# An antibody Fv against the TP901-1 family phage major tail protein

The starting design was an antibody Fv that used both of its chains to contact a phage major tail protein of the TP901-1 family. All structures and binding effects described here came from computation, and none was measured in a laboratory.

Target sequence: MAAVTTGKIARKYMAHFLDSGSLCGGTSGYERLGKDLEEYNVELNPDTETSKNIIGESTFKHNGYEVSSEADPYYAEADSVLSQKLQEIVDNRYTDDNLKTNAVEVHMWKEATSGAYEAYQQECYVTPTSYGGDTSGYQIPFTVNYVGERTKGTYNVTTGKFTAATSSVNTSSTGK

Starting design: VH: EVQLQQSGAELVRPGALVKLSCKASGFTFTDDTMHWVKQRPEQGLELIGWIDPENGSTIYDPKFQDKASITADTSSNTAYLQLSSLTSEDTAVYYCARVTDKPFEYWGQGTTLTVSS VL: DIKMTQSPSSMSASLGESVTITCKASRDVLEIVSWYQQKPWKSPKTLIYYSKKLADGVPSRFSGSGSGQDYSLTISSLESDDTATYYCLQPLSLPRTFGSGTKLELK

Structure prediction before any mutation:
């Protein structure tokens, strides 16, 4: 049941899930991100240009987005699938499709059916950036680099399944 | 009609291995997840883990990772719970439960497992 | 793991009274909480899902409420058939966890 029908949307209702199970060639399984995060942004990083021709006319060009997120801190837990996968990546210094998985962005103010919310799935690469931490615990912060097209659909929070609607979502960038 | 028919009661010795079954009917087996739940008297309900028959993925509560193995056979619409290295603490009623967009919507009748020397 | 702290652990009440059972999550569970009734020697039965939605066939004297970390099940106008143990569940975060249960007995 969506909690918000009017007014401000609390940050918790924009939920992020990562298919941590598929990392390192494993079996799919989504896990919610954000336990240790005070902030988690999907940075669009637009690539834009403004230029002026020799007769003084200005033009604007949008070359698309370089979308990423940073999960910092991330406190590792021995029995967490994501922690185990991040550890395997750092142990082996993986740089290939072992880092590849899917992320699902869930808009919990938009309930499609009971327990299923409007969502967007996108392929991504999960990249640990360091490992160590402090006296509060062992940490493996990471980035999520989003690739390809976003697929609109629904995500069922009780089954952990994403269901695509009909077609991929256009990102609205130019050059297609 | 949705039904979850569990296998019959088991009496086993410590250290043994047992495999419990849960046969589903009345729905498409691969559309939903199947959970296994343990209930000891005075201990309430404990989730053991679940399986998604569509892709075979399983998740276990950490307490049961070294105790339980959950499998599914889509040709017979049957989920299985295997318990190993049995002790008296494994004496309980075990339920299978279908989880849909409504959590734990349908439950099997339960299977009583007794572990005694 | 999200701990679901359920209270009271047991209670007695009279026919026709209204009772409230509470369940506190250790973290915000976004109103994704279910409630189950289990009678002696029977498997559990769904009462409420998504904090407030009544399951099919469940009498309207059962109601749920809550947000954030704090949830409750209210049974108005108790009937003898309501003698049971009641459990909450959060299915949102893995591992999915149950409350410890509340045993309700009629005086």
């Amino acid at each position: 049941m969506a909690a918000v029908t009017t007014g401000k949307i609390a940050r918790k209702y924009m939920a992020h899930f990562l298919d941590s199970g598929s990392l390192c060639g494993g079996t799919s399984g989504y896990e919610r991100l954000g336990k240790d995060l005070e902030e988690y942004n999907v940075e669009l990083n637009p690539d834009t240009e403004t230029s002026k021709n020799i007769i003084g006319e200005s033009t604007f060009k949008h070359n698309g987005y370089e979308v990423s997120s940073e999960a910092d801190p991330y406190y590792a837990e021995a029995d967490s699938v994501l922690s185990q996968k991040l550890q395997e990546i750092v142990d082996n210094r993986y740089t290939d499709d072992n880092l590849k998985t899917n992320a699902v962005e869930v808009h919990m103010w938009k309930e499609a059916t009971s327990g299923a919310y409007e969502a967007y799935q996108q392929e991504c690469y999960v990249t640990p950036t360091s490992y160590g931490g402090d006296t509060s615990g062992y940490q493996i912060p990471f980035t999520v680099n989003y690739v390809g097209e976003r697929t609109k659909g629904t995500y069922n929070v009780t089954t952990g399944k994403f269901t695509a609607a009909t077609s991929s979502v256009n990102t609205s960038s130019t050059g297609k | 009609e949705v039904q979850l028919q569990q296998s019959g009661a088991e009496l086993v010795r410590p250290g043994a291995l047992v495999k419990l079954s849960c046969k589903a009917s009345g729905f498409t087996f691969t559309d939903d997840t199947m959970h296994w739940v343990k209930q000891r008297p005075e201990q309430g309900l404990e989730l053991i883990g679940w399986i998604d028959p569509e892709n075979g993925s399983t998740i276990y509560d950490p307490k049961f990772q070294d105790k339980a193995s959950i499998t599914a056979d889509t040709s017979s619409n049957t989920a299985y719970l295997q318990l190993s290295s049995l002790t008296s603490e494994d004496t309980a009623v075990y339920y299978c439960a279908r989880v849909t967009d409504k959590p734990f919507e349908y439950w099997g009748q339960g299977t009583t497992l007794t572990v005694s020397s | 793991d999200i701990k679901m702290t359920q209270s009271p652990s047991s209670m007695s009440a009279s026919l026709g009274e209204s009772v409230t059972i509470t369940c506190k999550a250790s973290r915000d569970v976004l109103e994704i909480v279910s409630w189950y009734q289990q009678k002696p020697w029977k498997s559990p039965k769904t009462l409420i899902y998504y904090s407030k939605k009544l399951a099919d066939g469940v009498p309207s004297r059962f109601s749920g409420s809550g947000s954030g970390q704090d949830y409750s099940l209210t049974i108005s106008s108790l009937e003898s058939d309501d003698t049971a143990t009641y459990y909450c569940l959060q299915p949102l975060s893995l591992p999915r966890t149950f409350g410890s249960g509340t045993k309700l007995e009629l005086k």

Numbering runs sequentially along each chain and follows no antibody scheme. Binder residues are labelled heavy or light, and all others belong to the target.

The two CDR3 loops converged on the target loop carrying Val157 and Thr158. Heavy Val99, heavy Pro103 and light Pro91 lay against Thr158, heavy Thr100 and light Arg96 formed hydrogen bonds with it, and light Leu92 covered Val157. Light CDR1 spanned a second patch comprising Lys12, Tyr13, Arg32, Lys35 and Met108, while heavy Asp52 and heavy Glu54 formed salt bridges with Lys161. Each variant added one mutation to the incumbent, the best design at that point, and was compared with it.

## Heavy-chain CDR3 and CDR2

Heavy D101P replaced a CDR3 aspartate that only grazed Ser114, Asn156 and Thr158. The variant came out far behind in the prediction, and no reliable pose was found for it. Because the aspartate contributed so little contact, the likelier cause was the backbone: proline restricts torsion and lacks an amide hydrogen, which may have distorted the loop.

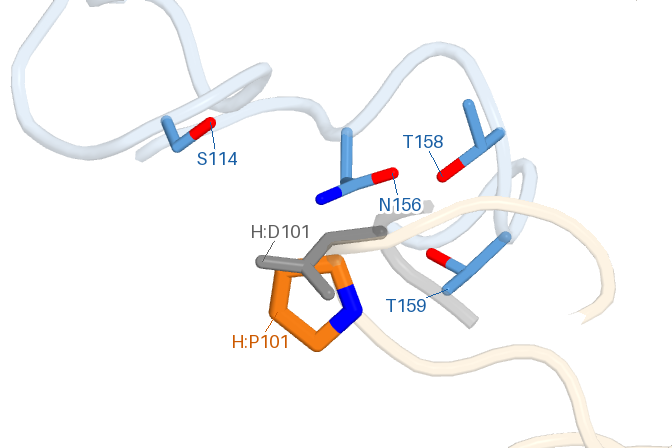
Heavy D101P near target Ser114, Asn156, Thr158 and Thr159, with the old side chain gray, the new one orange and target residues blue. The close-ups each come from a single predicted structure, whose polar contacts are dashed; the discussion ignores those that don't recur across predictions.

In the same loop, heavy P103I exchanged a proline resting on Thr158 for isoleucine. Predicted affinity was lower, and the complex could not be placed with confidence. Isoleucine kept the nonpolar character, which suggested that the compact shape or rigidity of the proline ring was what mattered.

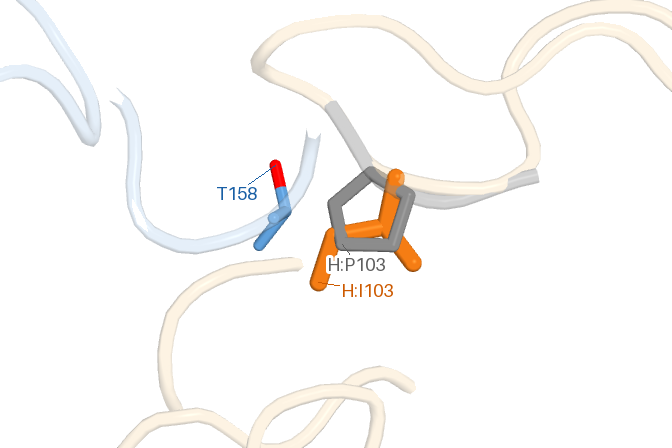
Heavy P103I beside target Thr158.

Heavy G56F put an aromatic ring on a CDR2 glycine that had no consistent contact with the target. By the score, the variant was level with the incumbent and was not kept. The phenylalanine also failed to engage the target, although a backbone hydrogen bond appeared elsewhere, between light Asp28 and Arg32.

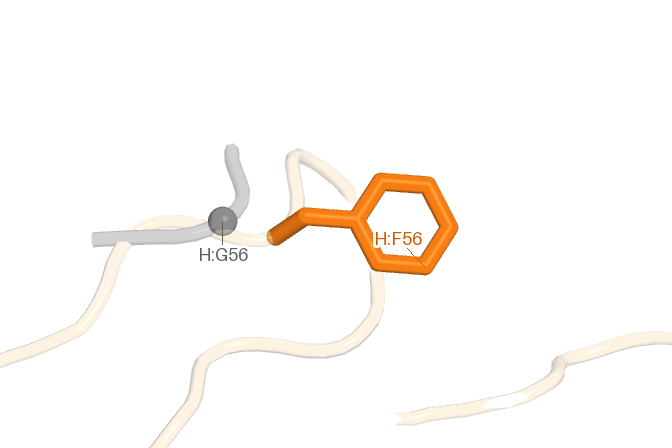
Heavy G56F, with the old binder laid onto the new pose and no target residue near enough to draw.

Heavy G56T gave the same noncontacting position a small polar side chain. Predicted affinity was essentially unchanged, and the glycine stayed. The threonine made no lasting contact, though light Asp28 and light Leu92 engaged Arg32, and light Glu31 paired with Lys12. The position probably lay too far from the target for either substitution to matter.

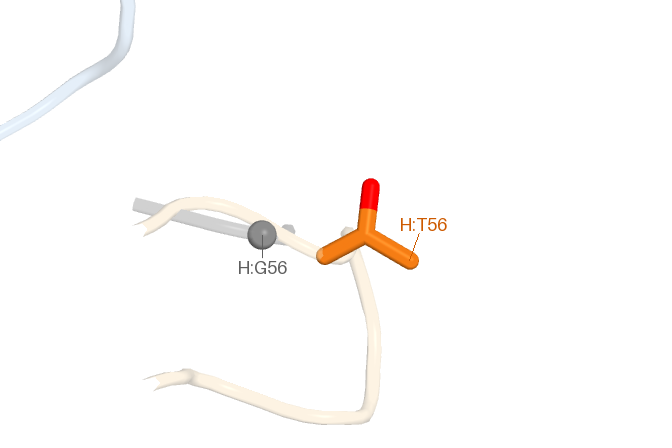
Heavy G56T, with no target residue near enough to draw.

Heavy P103R replaced the proline on Thr158 with a long, charged side chain. The modelled interface deteriorated sharply, leaving no dependable pose. As with isoleucine, loss of the ring may have unsettled the loop, and the added bulk and charge could explain the greater penalty.

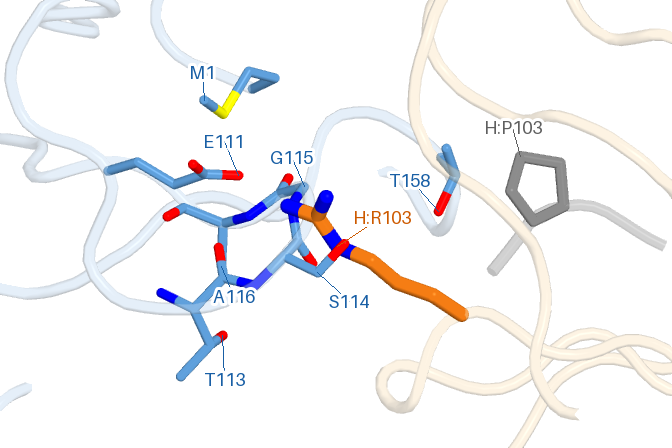
Heavy P103R laid onto the earlier design's pose, with target Met1, Glu111, Thr113 through Ala116, and Thr158.

## Light-chain CDR1 and CDR3

Light L30F enlarged a CDR1 leucine nestled among Lys12, Tyr13, Arg32 and Met108. This variant was markedly inferior by the score and yielded no trustworthy complex. The leucine probably filled the available space already, leaving little room for a rigid aromatic ring. The starting design remained the incumbent.

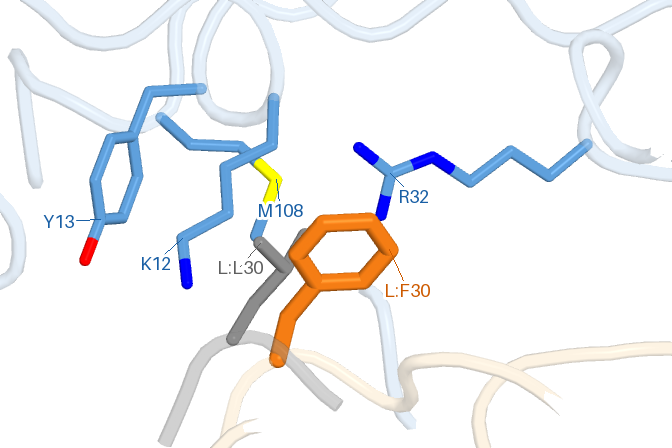
Light L30F among target Lys12, Tyr13, Arg32 and Met108.

Light R27W substituted tryptophan for a CDR1 arginine that lay against Lys35. Predicted affinity was much higher, and the variant became the incumbent. The indole extended across Arg32, Leu33, Gly34 and Lys35. A broad, flat ring can cover backbone and the aliphatic parts of basic side chains, and the mutation also removed a positive charge from a positive patch. Light Asp28, light Glu31 and light Leu92 gained contacts too, but the same ones had appeared with heavy G56T to no benefit, so the tryptophan itself was the more plausible cause.

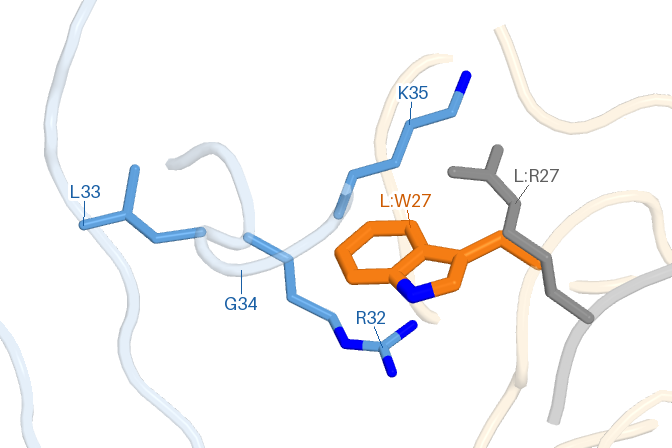
Light R27W beside target Arg32, Leu33, Gly34 and Lys35.

Light P91D altered a CDR3 proline that, in the new incumbent, only brushed Val157 and Thr158. It came out behind in the prediction. The aspartate did lie against Thr158, but light Tyr50 lost its packing there, and light Ser93 lost a hydrogen bond to Arg32. A carboxylate next to these uncharged target residues may have given up water without finding a compensating partner.

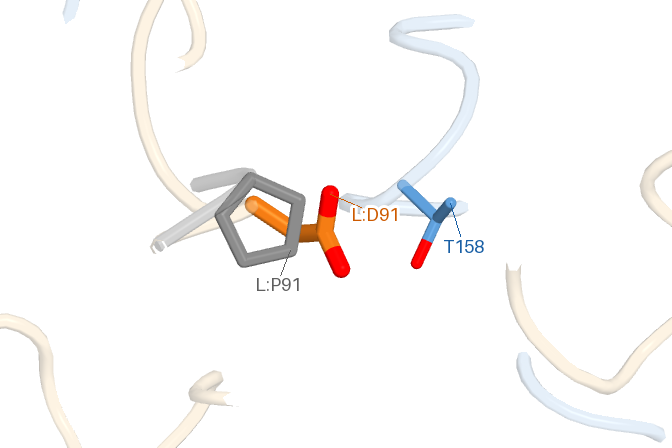
Light P91D beside target Thr158.

Light W27D swapped the tryptophan spanning Arg32 through Lys35 for a short acidic residue. Predicted affinity fell steeply. The aspartate made only glancing contact with Lys35, and the bond from light Ser93 to Arg32 disappeared. Since a charge complementary to the patch could not replace the ring, surface coverage appeared to matter more here than electrostatics.

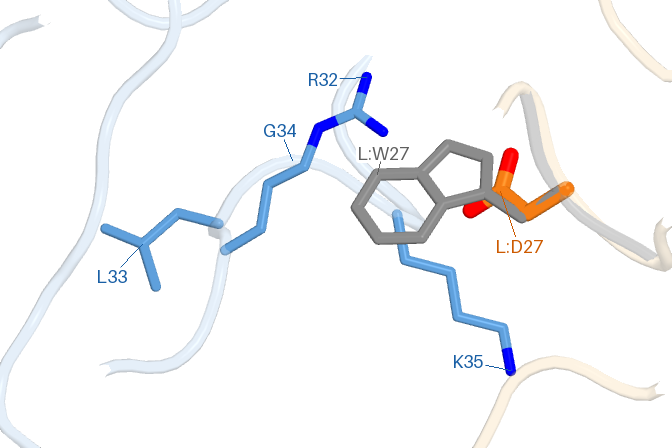
Light W27D beside target Arg32, Leu33, Gly34 and Lys35.

Light D28T neutralized an aspartate that packed against Lys12, formed a salt bridge with it, and made a backbone hydrogen bond to Arg32. The modelled interface deteriorated. Threonine retained the backbone bond but neither interaction with Lys12, pointing to the acidic side chain as the useful feature.

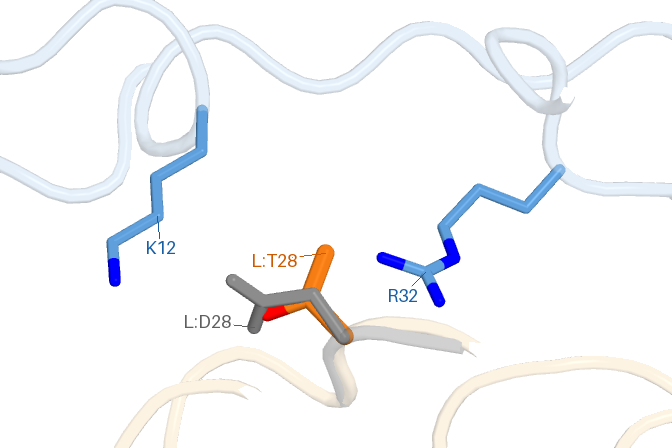
Light D28T near target Lys12 and Arg32.

Light L92R introduced a charge in place of a CDR3 leucine that contacted Phe17, Arg32 and Val157. By the score the variant was far inferior, and its pose was uncertain. Arginine was presumably a poor match both for the two hydrophobic residues and for the like-charged Arg32.

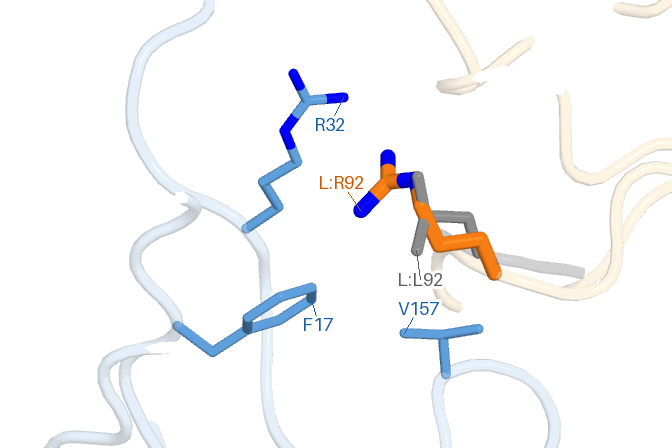
Light L92R among target Phe17, Arg32 and Val157.

Light D28R reversed the charge of the aspartate paired with Lys12 and bonded to Arg32. The variant fell far behind in the prediction, with no credible pose. Repulsion from these two basic residues was a likely cause. The series was consistent with that reading: aspartate ranked best, neutral threonine carried a penalty, and arginine a larger one.

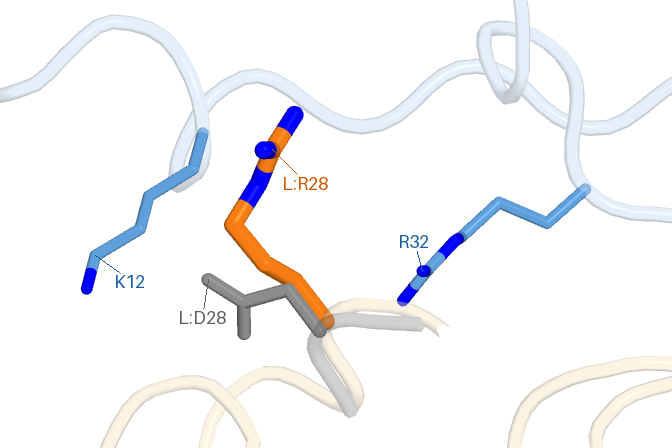
Light D28R near target Lys12 and Arg32.

## Heavy-chain CDR3 and CDR1

Heavy D101E lengthened the aspartate that skimmed Ser114, Asn156 and Thr158 by one methylene. The modelled interface neither improved nor deteriorated appreciably, and the mutation was not kept. Glutamate reached far enough to rest on Ser114, without evident benefit. Its tolerance fitted the idea that proline had disturbed the backbone at this position.

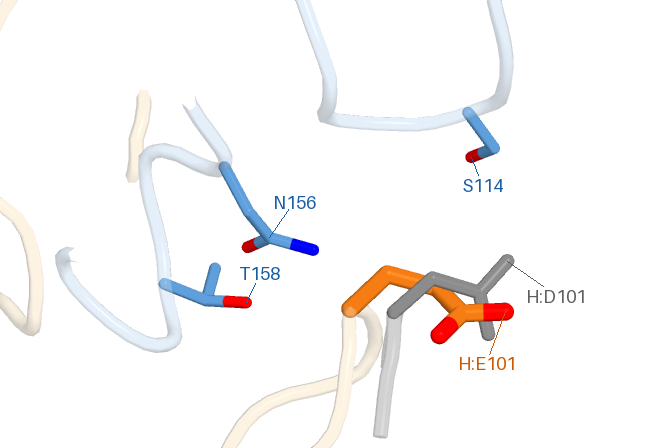
Heavy D101E near target Ser114, Asn156 and Thr158.

Heavy D31N removed the charge from a CDR1 aspartate with no stable target contact. The variant tied with the incumbent in the prediction and was set aside. Asparagine likewise found no regular partner, which probably explained the neutral result. Elsewhere, heavy Val99 gained contact with Thr159 and light Leu94 with Tyr30.

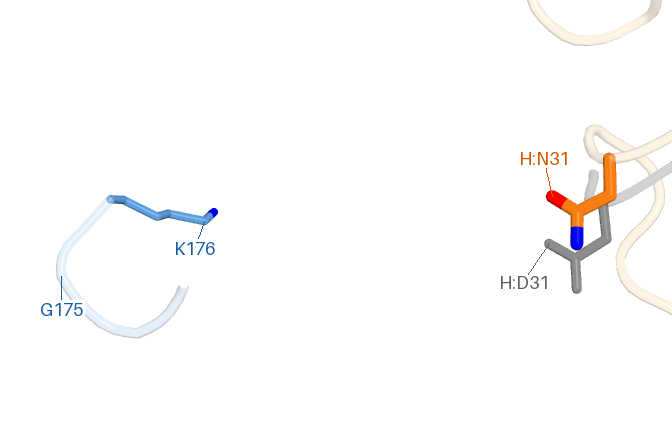
Heavy D31N near target Gly175 and Lys176.

## Light-chain CDR3

Light P91T placed threonine at the proline lying loosely against Val157 and Thr158. The variant was superior by the score and replaced the incumbent, adding to light R27W. Threonine packed on Thr158 and formed a hydrogen bond to the backbone of Val157. Aspartate had also contacted Thr158, so the advantage probably came from making that bond with an uncharged side chain.

The surrounding contacts shifted as well. Heavy Trp50 packed on Thr159 and bonded to its backbone, and heavy Phe104 reached Thr158. The hydrogen bond from heavy Thr100 to Thr158 was lost, as were the salt bridges from heavy Glu54 to Lys161 and from light Glu31 to Lys12.

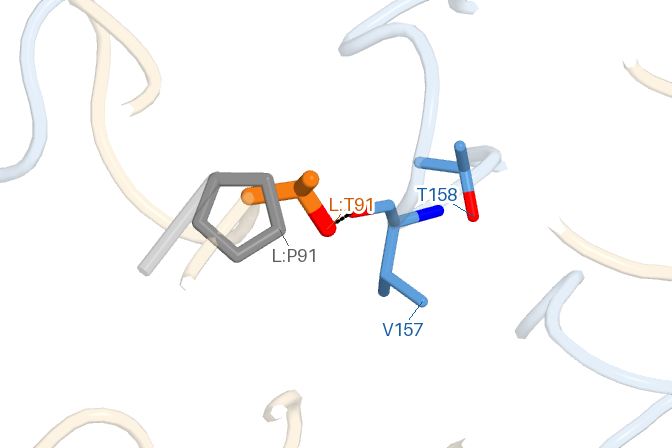
Light P91T beside target Val157 and Thr158.

Light L94W enlarged a leucine that made only marginal contact with Tyr30. The modelled interface improved, and the mutation was carried forward. Tryptophan lay against Gly21, Gly29, Tyr30, Glu31 and Val81, and its backbone formed a hydrogen bond with that of Tyr30. Light Ser93 gained a bond to the backbone of Arg32, while heavy Phe104 left Thr158. The glycines, having no side chains, probably offered an open surface that the indole covered better than leucine had.

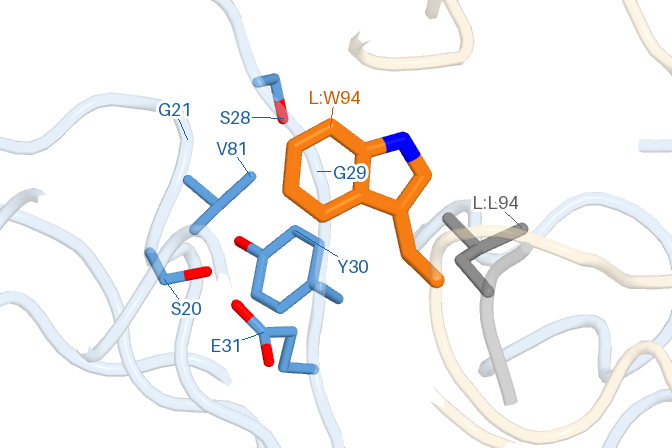
Light L94W among target Ser20, Gly21, Ser28 through Glu31, and Val81.

## The assembled interface

The best design overall combined light R27W, P91T and L94W with an unchanged heavy chain. It came out far ahead of the starting design in the prediction, and its interface was modelled with confidence.

Final design: VH: EVQLQQSGAELVRPGALVKLSCKASGFTFTDDTMHWVKQRPEQGLELIGWIDPENGSTIYDPKFQDKASITADTSSNTAYLQLSSLTSEDTAVYYCARVTDKPFEYWGQGTTLTVSS VL: DIKMTQSPSSMSASLGESVTITCKASWDVLEIVSWYQQKPWKSPKTLIYYSKKLADGVPSRFSGSGSGQDYSLTISSLESDDTATYYCLQTLSWPRTFGSGTKLELK

In this model, heavy CDR1 and CDR2 also engaged Gly175 and Lys176 at the end of the target chain, although no variant established what those contacts contributed.

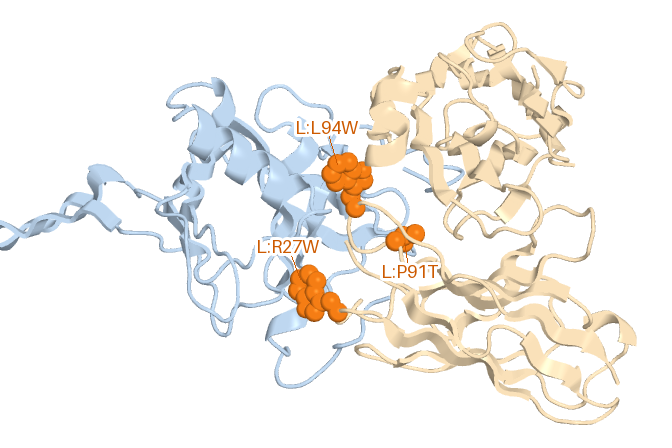
The final complex, with the target pale blue, the binder pale orange and the side chains that differ from the start shown as orange spheres.

## What the target wants from a binder

The predictions favored broad coverage of the target from Gly29 to Lys35, with a tryptophan at each end, at light 94 and light 27. Between them, light Ser93 bonded to the backbone of Arg32. The adjoining patch called for an acid at light 28 facing Lys12, and for leucine at light 30 and light 92 against the surfaces around Tyr13, Met108 and Phe17. At Val157 and Thr158, the preferred residues were compact: a neutral hydrogen-bonding threonine at light 91 and proline at heavy 103.

The predictions disfavored arginine at light 28 or light 92, aspartate at light 27 or light 91, phenylalanine at light 30, proline at heavy 101, and both replacements tried for heavy Pro103. Mutations at heavy 31 and heavy 56, which had no consistent target contact, made little difference. Large aromatic residues were favored where open target surface lay within reach, but not where a smaller side chain already fitted closely.